# Design review: a nanobody against a Rhodoferax chalcone isomerase domain-containing protein

The starting design was a nanobody (VHH) that sat against strands, loops and a helix of a Rhodoferax chalcone isomerase domain-containing protein. Structures were predicted and outcomes scored from their interfaces, so nothing here was measured.

Target: MHTACQTTDGTTLSSSSRITRRSVLAAPLLLLSGVPAQASNLATPFKAPALWPEVAANLPQASWSGSAQLRFFGMAIYQAQLWVGAGFRARDYGQFPLALSLTYQRRVSGQTLAERSLDEMQRQTTLNAAQQADWLSAMQTLFVDVAANDRLTGVHLPEQGARFFLNGRSLGEVADPVFSHRFFGIWLDTTTSHPDLRVALLAAAPA

Starting nanobody: DVQLQASGGGSVQAGGSLRLSCVASQNTSSILTLGWYRQVPGSQRERVALIFEEDIDYAGSVEGRFTISRDNAKNSIYLQMNNLKPEDSAVYYCRAFKKGDYWGQGTQVTVSS

Predicted structure:
Amino acid sequence: MHTACQTTDGTTLSSSSRITRRSVLAAPLLLLSGVPAQASNLATPFKAPALWPEVAANLPQASWSGSAQLRFFGMAIYQAQLWVGAGFRARDYGQFPLALSLTYQRRVSGQTLAERSLDEMQRQTTLNAAQQADWLSAMQTLFVDVAANDRLTGVHLPEQGARFFLNGRSLGEVADPVFSHRFFGIWLDTTTSHPDLRVALLAAAPA
Amino acid sequence: DVQLQASGGGSVQAGGSLRLSCVASQNTSSILTLGWYRQVPGSQRERVALIFEEDIDYAGSVEGRFTISRDNAKNSIYLQMNNLKPEDSAVYYCRAFKKGDYWGQGTQVTVSS
Repeated sequence: MHTACQTTDGTTLSSSSRITRRSVLAAPLLLLSGVPAQASNLATPFKAPALWPEVAANLPQASWSGSAQLRFFGMAIYQAQLWVGAGFRARDYGQFPLALSLTYQRRVSGQTLAERSLDEMQRQTTLNAAQQADWLSAMQTLFVDVAANDRLTGVHLPEQGARFFLNGRSLGEVADPVFSHRFFGIWLDTTTSHPDLRVALLAAAPA
Repeated sequence: DVQLQASGGGSVQAGGSLRLSCVASQNTSSILTLGWYRQVPGSQRERVALIFEEDIDYAGSVEGRFTISRDNAKNSIYLQMNNLKPEDSAVYYCRAFKKGDYWGQGTQVTVSS
């Protein structure tokens, strides 16, 4: 779970798969009516991405909520997918199980992942010195360096804490529900440094 | 908290070279990302080159001609600009991110045909 760093260079969420132009088997009747079949759109039906094994195993009744790309200073960092449990509501995200999978598009060190996460968590609330030290230490213990195409998945379990996976293999757990709430708040809290990313990740979720 | 001072701009003929320097007020080894942007009047600033941790990223229009480097002993980054073209004329800004986003004041590069 890496840097949700602020980007000020006109970076936009990339969601280019939303608008699509029709199916190849489209309606020949339009051709008979003299209207060109210029559907291009050629819309392909939009569908949820494949459900990763660690999400399926740890999030019962997982529903896809949205996808987005994080760009940082114009560089593509990762593609994110949010999966949510039954009953999810965005304004109460911390009260429901959810999973966030990040597929990295370039290398990021585990140190950067931990430090940037703590900084982003502090946007949501003031942390005392003991919380800062404990949470940083937990993340430094669990987070490893990621390379391009590595998938880092976090699972929020509201009354238990956060579980982390690298390419489907468990990295461990932070058994602290407050940590987990604030950690996933990096993307989902209204104070996020990337409100466009939050909107895209919550696109199919109830308010 | 990070102050940046850019220098090294000037006028050159097309095909020439310039080296830009940017000195940071803090140790550059502790800064998450450092880079160069440029702006032509009436346009938005555009990315030229960035260092993110150990990765370097160039805009396509400058790749192969420009080289960004970091010298942590001097708290500096550099942009070596070779084979300059008139379309490279702009104000060049260095940028740093360390908990916050910081910009230098810029240095003018003018490339005449």

Numbering is sequential along each chain, not by an antibody scheme. The binder's Leu32, Thr33, Tyr37, Leu50, Phe52, Arg95 and Phe97 gathered around the target's Phe72, Phe73 and Met75. In CDR2, Glu53 hydrogen-bonded to target Ser109 and Thr112, while Glu54, Asp55 and Asp57 paired with target Arg106 or Arg107. Each variant mutated the incumbent, the best design so far.

## Ile31Phe

Ile31, in CDR1, had no steady target contact. Phenylalanine was predicted to strengthen binding, and the variant became the incumbent. The pose shifted, but Phe31 found no lasting partner either, leaving the gain unexplained.

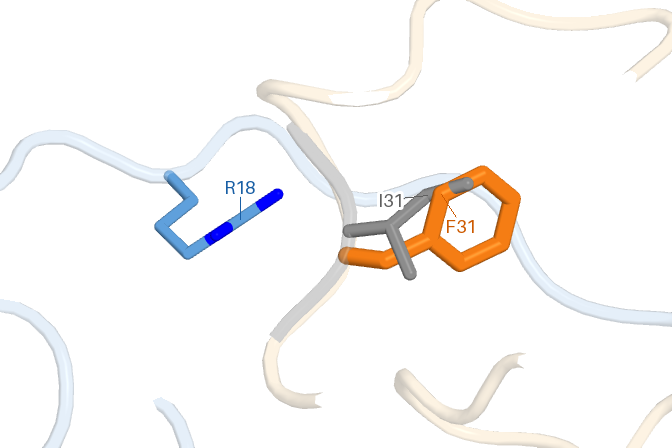
Ile31Phe is shown with Arg18, with the old side chain gray, the new one orange and target residues blue. The close-ups each come from a single predicted structure, whose polar contacts are dashed; the text follows the consensus of the predictions, so the two can differ.

## Leu32Phe

Leu32, also in CDR1, rested against target Phe72 and Arg116. Predicted affinity fell, so leucine stayed. The ring added target Thr112, but the pose moved and binder Arg47 lost its hydrogen bond to the target's Gly74 backbone. The extra bulk may have displaced the binder.

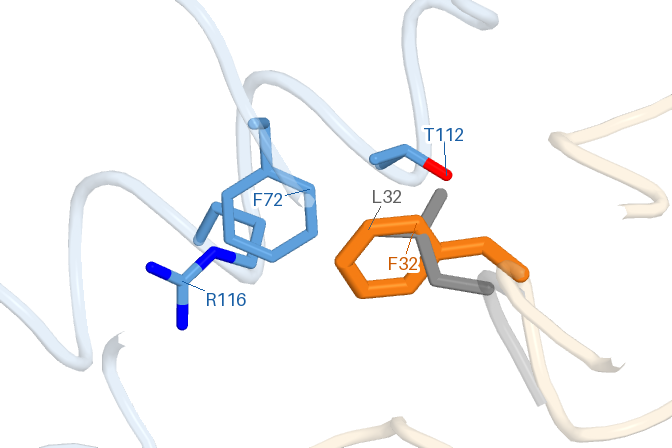
Leu32Phe is shown with target Phe72, Thr112 and Arg116.

## Phe31Arg

Phe31 lacked a consistent partner on the target. Arginine was far inferior by the score and was discarded. It hydrogen-bonded to target Gln111 and lay against Thr112, while binder Leu32 lost Phe72 and Arg116. The new contacts apparently came at the cost of more useful packing.

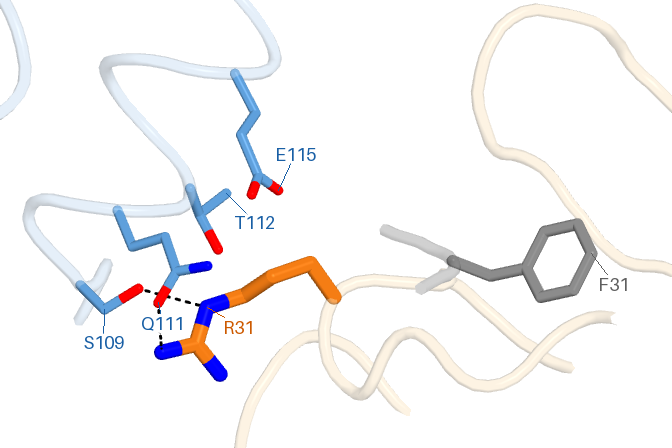
Phe31Arg is shown with target Ser109, Gln111, Thr112 and Glu115.

## Leu50Ile

Leu50, in CDR2, touched target Phe73 and Met75. The predicted effect was neutral, and the incumbent stood. Ile50 kept only Met75, in a different pose, suggesting some tolerance for a similarly sized aliphatic residue.

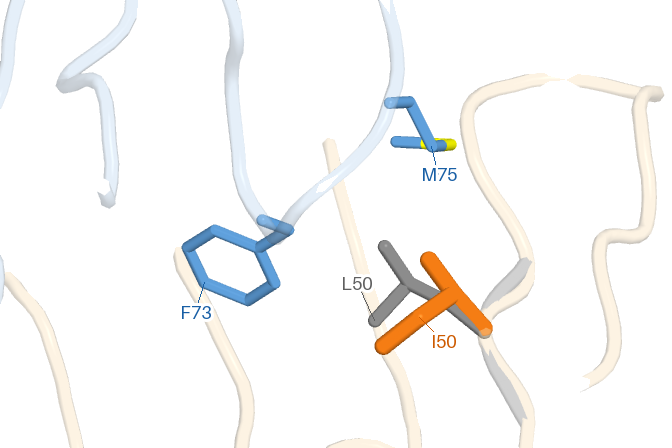
Leu50Ile is shown with target Phe73 and Met75.

## Thr33Val

Thr33, in CDR1, lay against target Phe72. Valine was predicted to stabilize the complex and was carried forward. It packed against Phe73 instead, and binder Arg47 no longer sat near the like-charged target Arg71. Exchanging a hydroxyl for a methyl probably suited this aromatic patch.

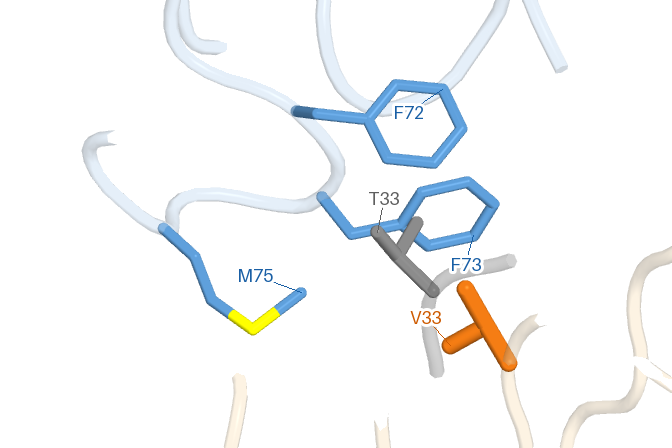
Thr33Val is shown with target Phe72, Phe73 and Met75.

## Glu54Asp

By now, Glu54 in CDR2 only grazed target Arg107. Shortening it left predicted affinity about level, so glutamate remained. Asp54 was just as peripheral, which likely made its length unimportant.

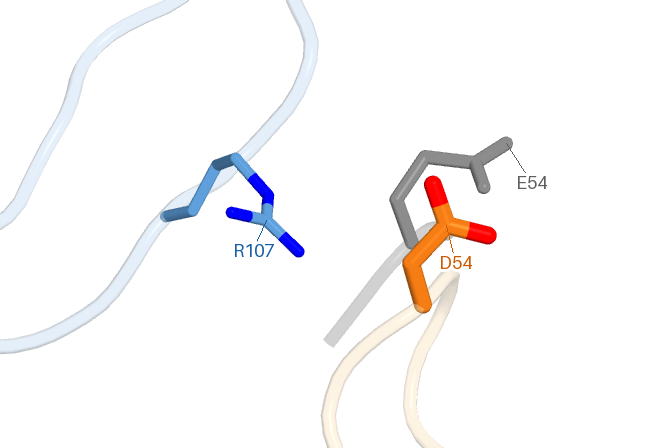
Glu54Asp is shown with target Arg107.

## Asp55Trp

Asp55, in CDR2, formed salt bridges with target Arg106 and Arg107. Tryptophan was predicted to weaken binding sharply and was dropped. It lay against both arginines but could not balance their charge, a likely cause of the loss. Binder Leu50 also lost Met75, Phe52 lost Arg106, and Arg47 lost its bond to Gly74.

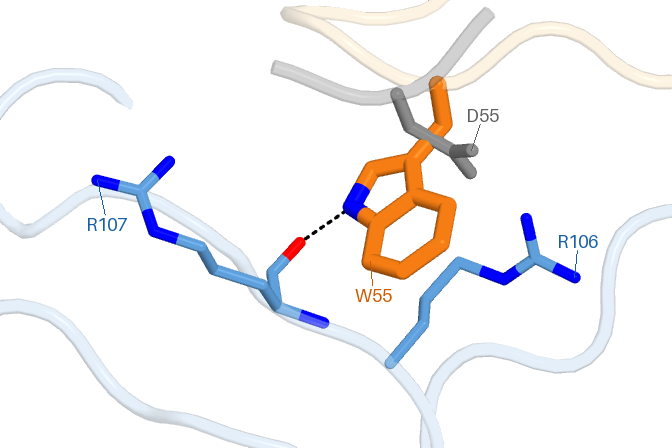
Asp55Trp is shown with target Arg106 and Arg107.

## Asp101Thr

Asp101, in CDR3, made no persistent target contact. Threonine was comparable by the score and was not adopted. It only brushed target Phe73, and although binder Val33 gained Phe72, removing the charge apparently achieved little.

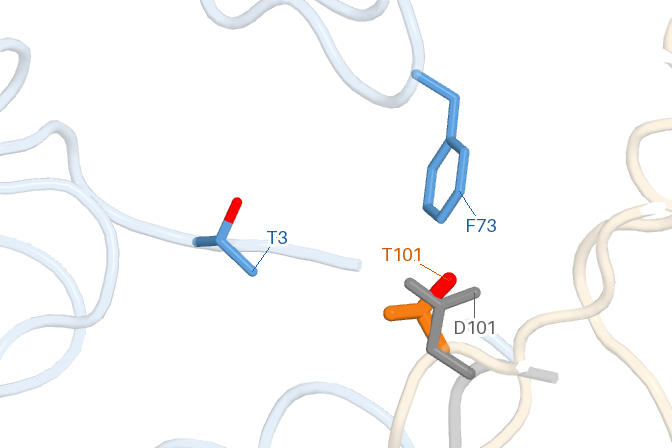
Asp101Thr is shown with target Thr3 and Phe73.

## Phe52Asn

Phe52, in CDR2, was nestled among target Phe72, Met75, Ile77, Arg106 and Val108. The predicted effect was strongly negative, and phenylalanine stayed. The variant could not be placed with confidence, so its contacts were unknown. A small polar amide probably could not fill this largely hydrophobic site.

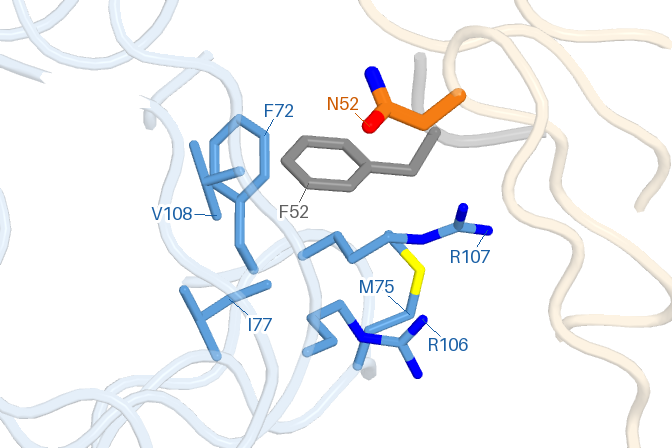
Phe52Asn is laid onto the incumbent's pose with target Phe72, Met75, Ile77, Arg106, Arg107 and Val108.

## Glu54Gln

Glu54 had only marginal contact with target Arg107. Glutamine was predicted to leave binding essentially unchanged, and the incumbent held. The amide skimmed the same arginine, suggesting that charge mattered little here.

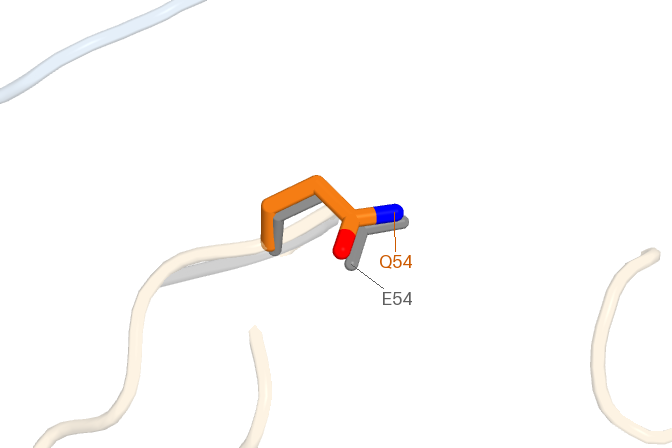
Glu54Gln is shown with no target residue near enough to draw.

## Phe97Asp

Phe97, in CDR3, packed against target Phe72 and Phe73. Aspartate was predicted to destabilize the complex and was rejected. It still touched both rings and added a salt bridge to target Arg116, while binder Val33 and Tyr37 gained contacts and Leu32 lost Thr112. The ion pair likely could not repay the loss of aromatic packing.

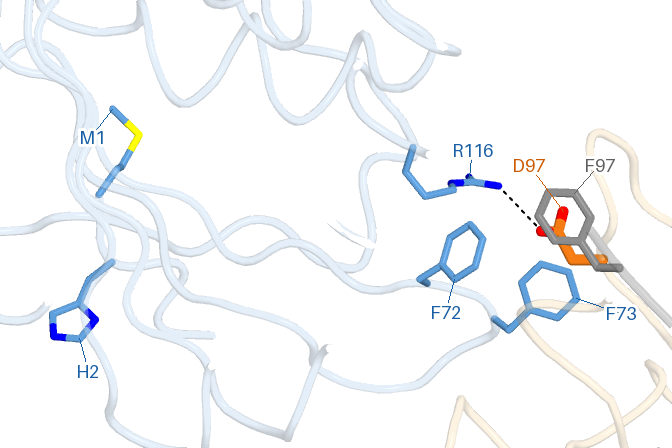
Phe97Asp is shown with target Met1, His2, Phe72, Phe73 and Arg116.

## Leu50Tyr

Leu50 sat against target Phe73 and Met75. With tyrosine, predicted affinity fell steeply, so leucine was retained. Both contacts survived, but the pose shifted and binder Arg47 lost its bond to the target's Gly74 backbone. Since isoleucine was tolerated, the ring's size or polar hydroxyl may have been responsible.

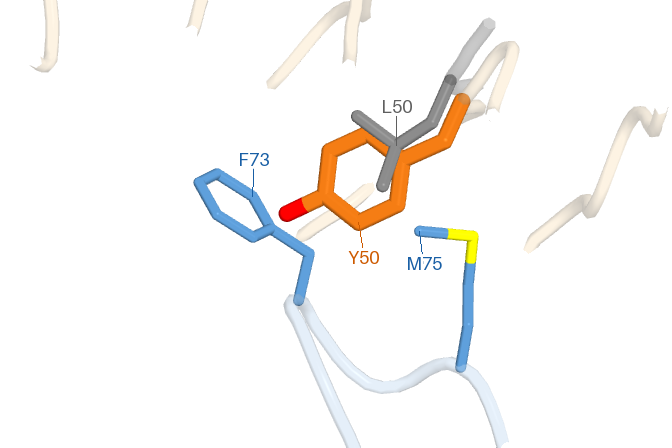
Leu50Tyr is shown with target Phe73 and Met75.

## Asp101Tyr

Asp101 still had no steady hold on the target. Tyrosine was superior by the score and joined the incumbent. It packed against target Thr3 and Phe73, while binder Val33 gained Phe72 and Tyr37 gained Phe73. The ring probably covered surface that threonine was too short to reach.

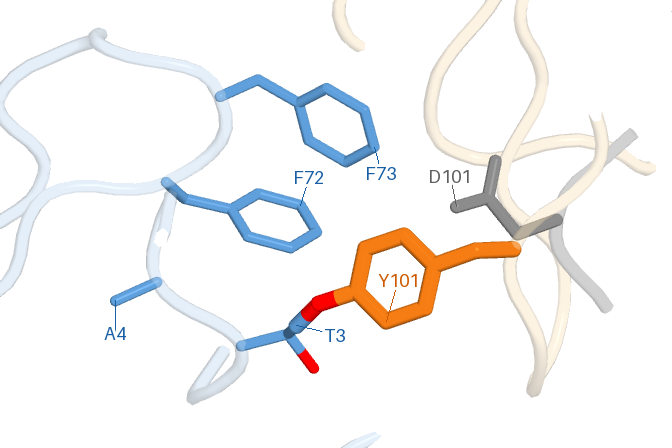
Asp101Tyr is shown with target Thr3, Ala4, Phe72 and Phe73.

## Phe52Trp

Phe52 occupied the site lined by target Phe72, Met75, Ile77, Arg106 and Val108. Tryptophan was predicted to destabilize the complex severely and was set aside. It kept those neighbors and hydrogen-bonded to the target's Arg107 backbone, so the contacts did not explain the loss. The shifted pose hinted that the larger ring fitted poorly.

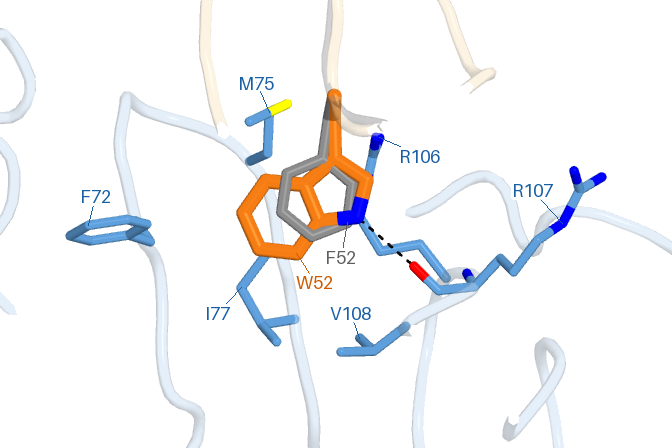
Phe52Trp is shown with target Phe72, Met75, Ile77, Arg106, Arg107 and Val108.

## Val33Pro

Val33 touched target Phe72 and Phe73. Proline was predicted to weaken binding greatly, and valine stayed. Pro33 added Met75, but binder Leu32 lost Arg116, Tyr37 lost Phe73 and Phe52 lost Phe72. Proline restricts the backbone and lacks an amide hydrogen, which may have disturbed these neighbors.

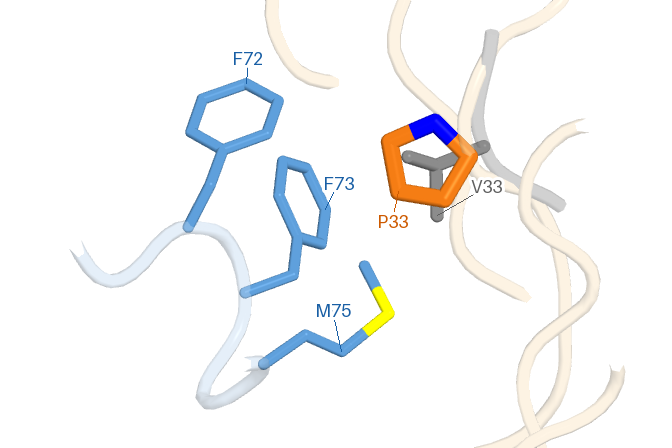
Val33Pro is shown with target Phe72, Phe73 and Met75.

## Leu32Tyr

Leu32 now leaned on Thr112 and Arg116 in the target's helix. The predicted effect was negative, and the incumbent was kept. Tyr32 retained both and hydrogen-bonded to target Glu115, but binder Phe52 lost Phe72. As with phenylalanine, a ring here seemed to push the binder out of position.

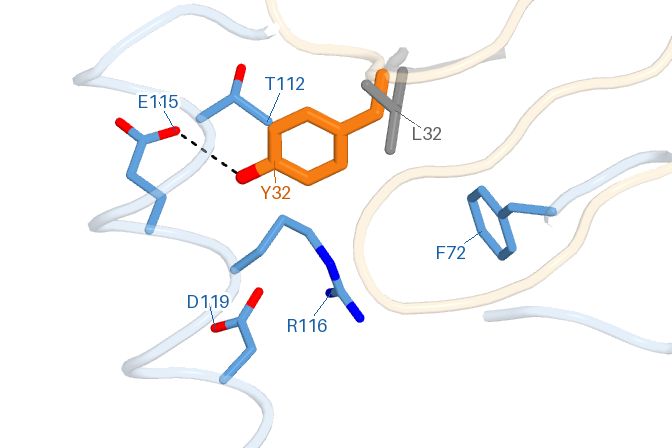
Leu32Tyr is shown with target Phe72, Thr112, Glu115, Arg116 and Asp119.

## The resulting design and the target's preferences

The best design was Ile31Phe + Thr33Val + Asp101Tyr. It was far superior to the start by the score, with a confidently predicted interface.

Final nanobody: DVQLQASGGGSVQAGGSLRLSCVASQNTSSFLVLGWYRQVPGSQRERVALIFEEDIDYAGSVEGRFTISRDNAKNSIYLQMNNLKPEDSAVYYCRAFKKGYYWGQGTQVTVSS

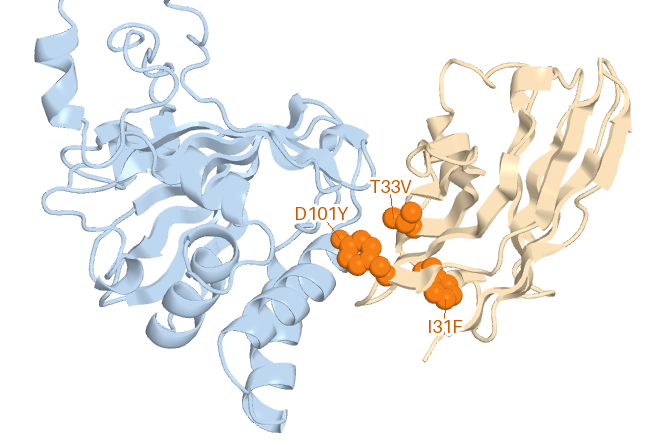
The final complex is shown with the target pale blue, the binder pale orange and the mutated side chains as orange spheres.

The predictions favored hydrophobic cover for target Phe72 and Phe73, supplied by binder Val33, Phe97 and Tyr101, with an aliphatic residue at 50. Binder position 52 preferred phenylalanine against target Met75, Ile77 and Val108, and position 32 preferred leucine against the helix. Phe31 was favored for unclear reasons.

Around this core, the predictions favored keeping binder Asp55 opposite target Arg107, whereas position 54 tolerated conservative changes. Binder Glu53 bonded to target Ser109 and Thr112, and Lys99 paired with Asp119, but neither was varied.

The predictions disfavored aromatic rings at binder positions 32, 50 and 55, proline at 33, arginine at 31, aspartate at 97, and asparagine or tryptophan at 52. New hydrogen bonds and salt bridges did not compensate when the hydrophobic fit appeared to suffer.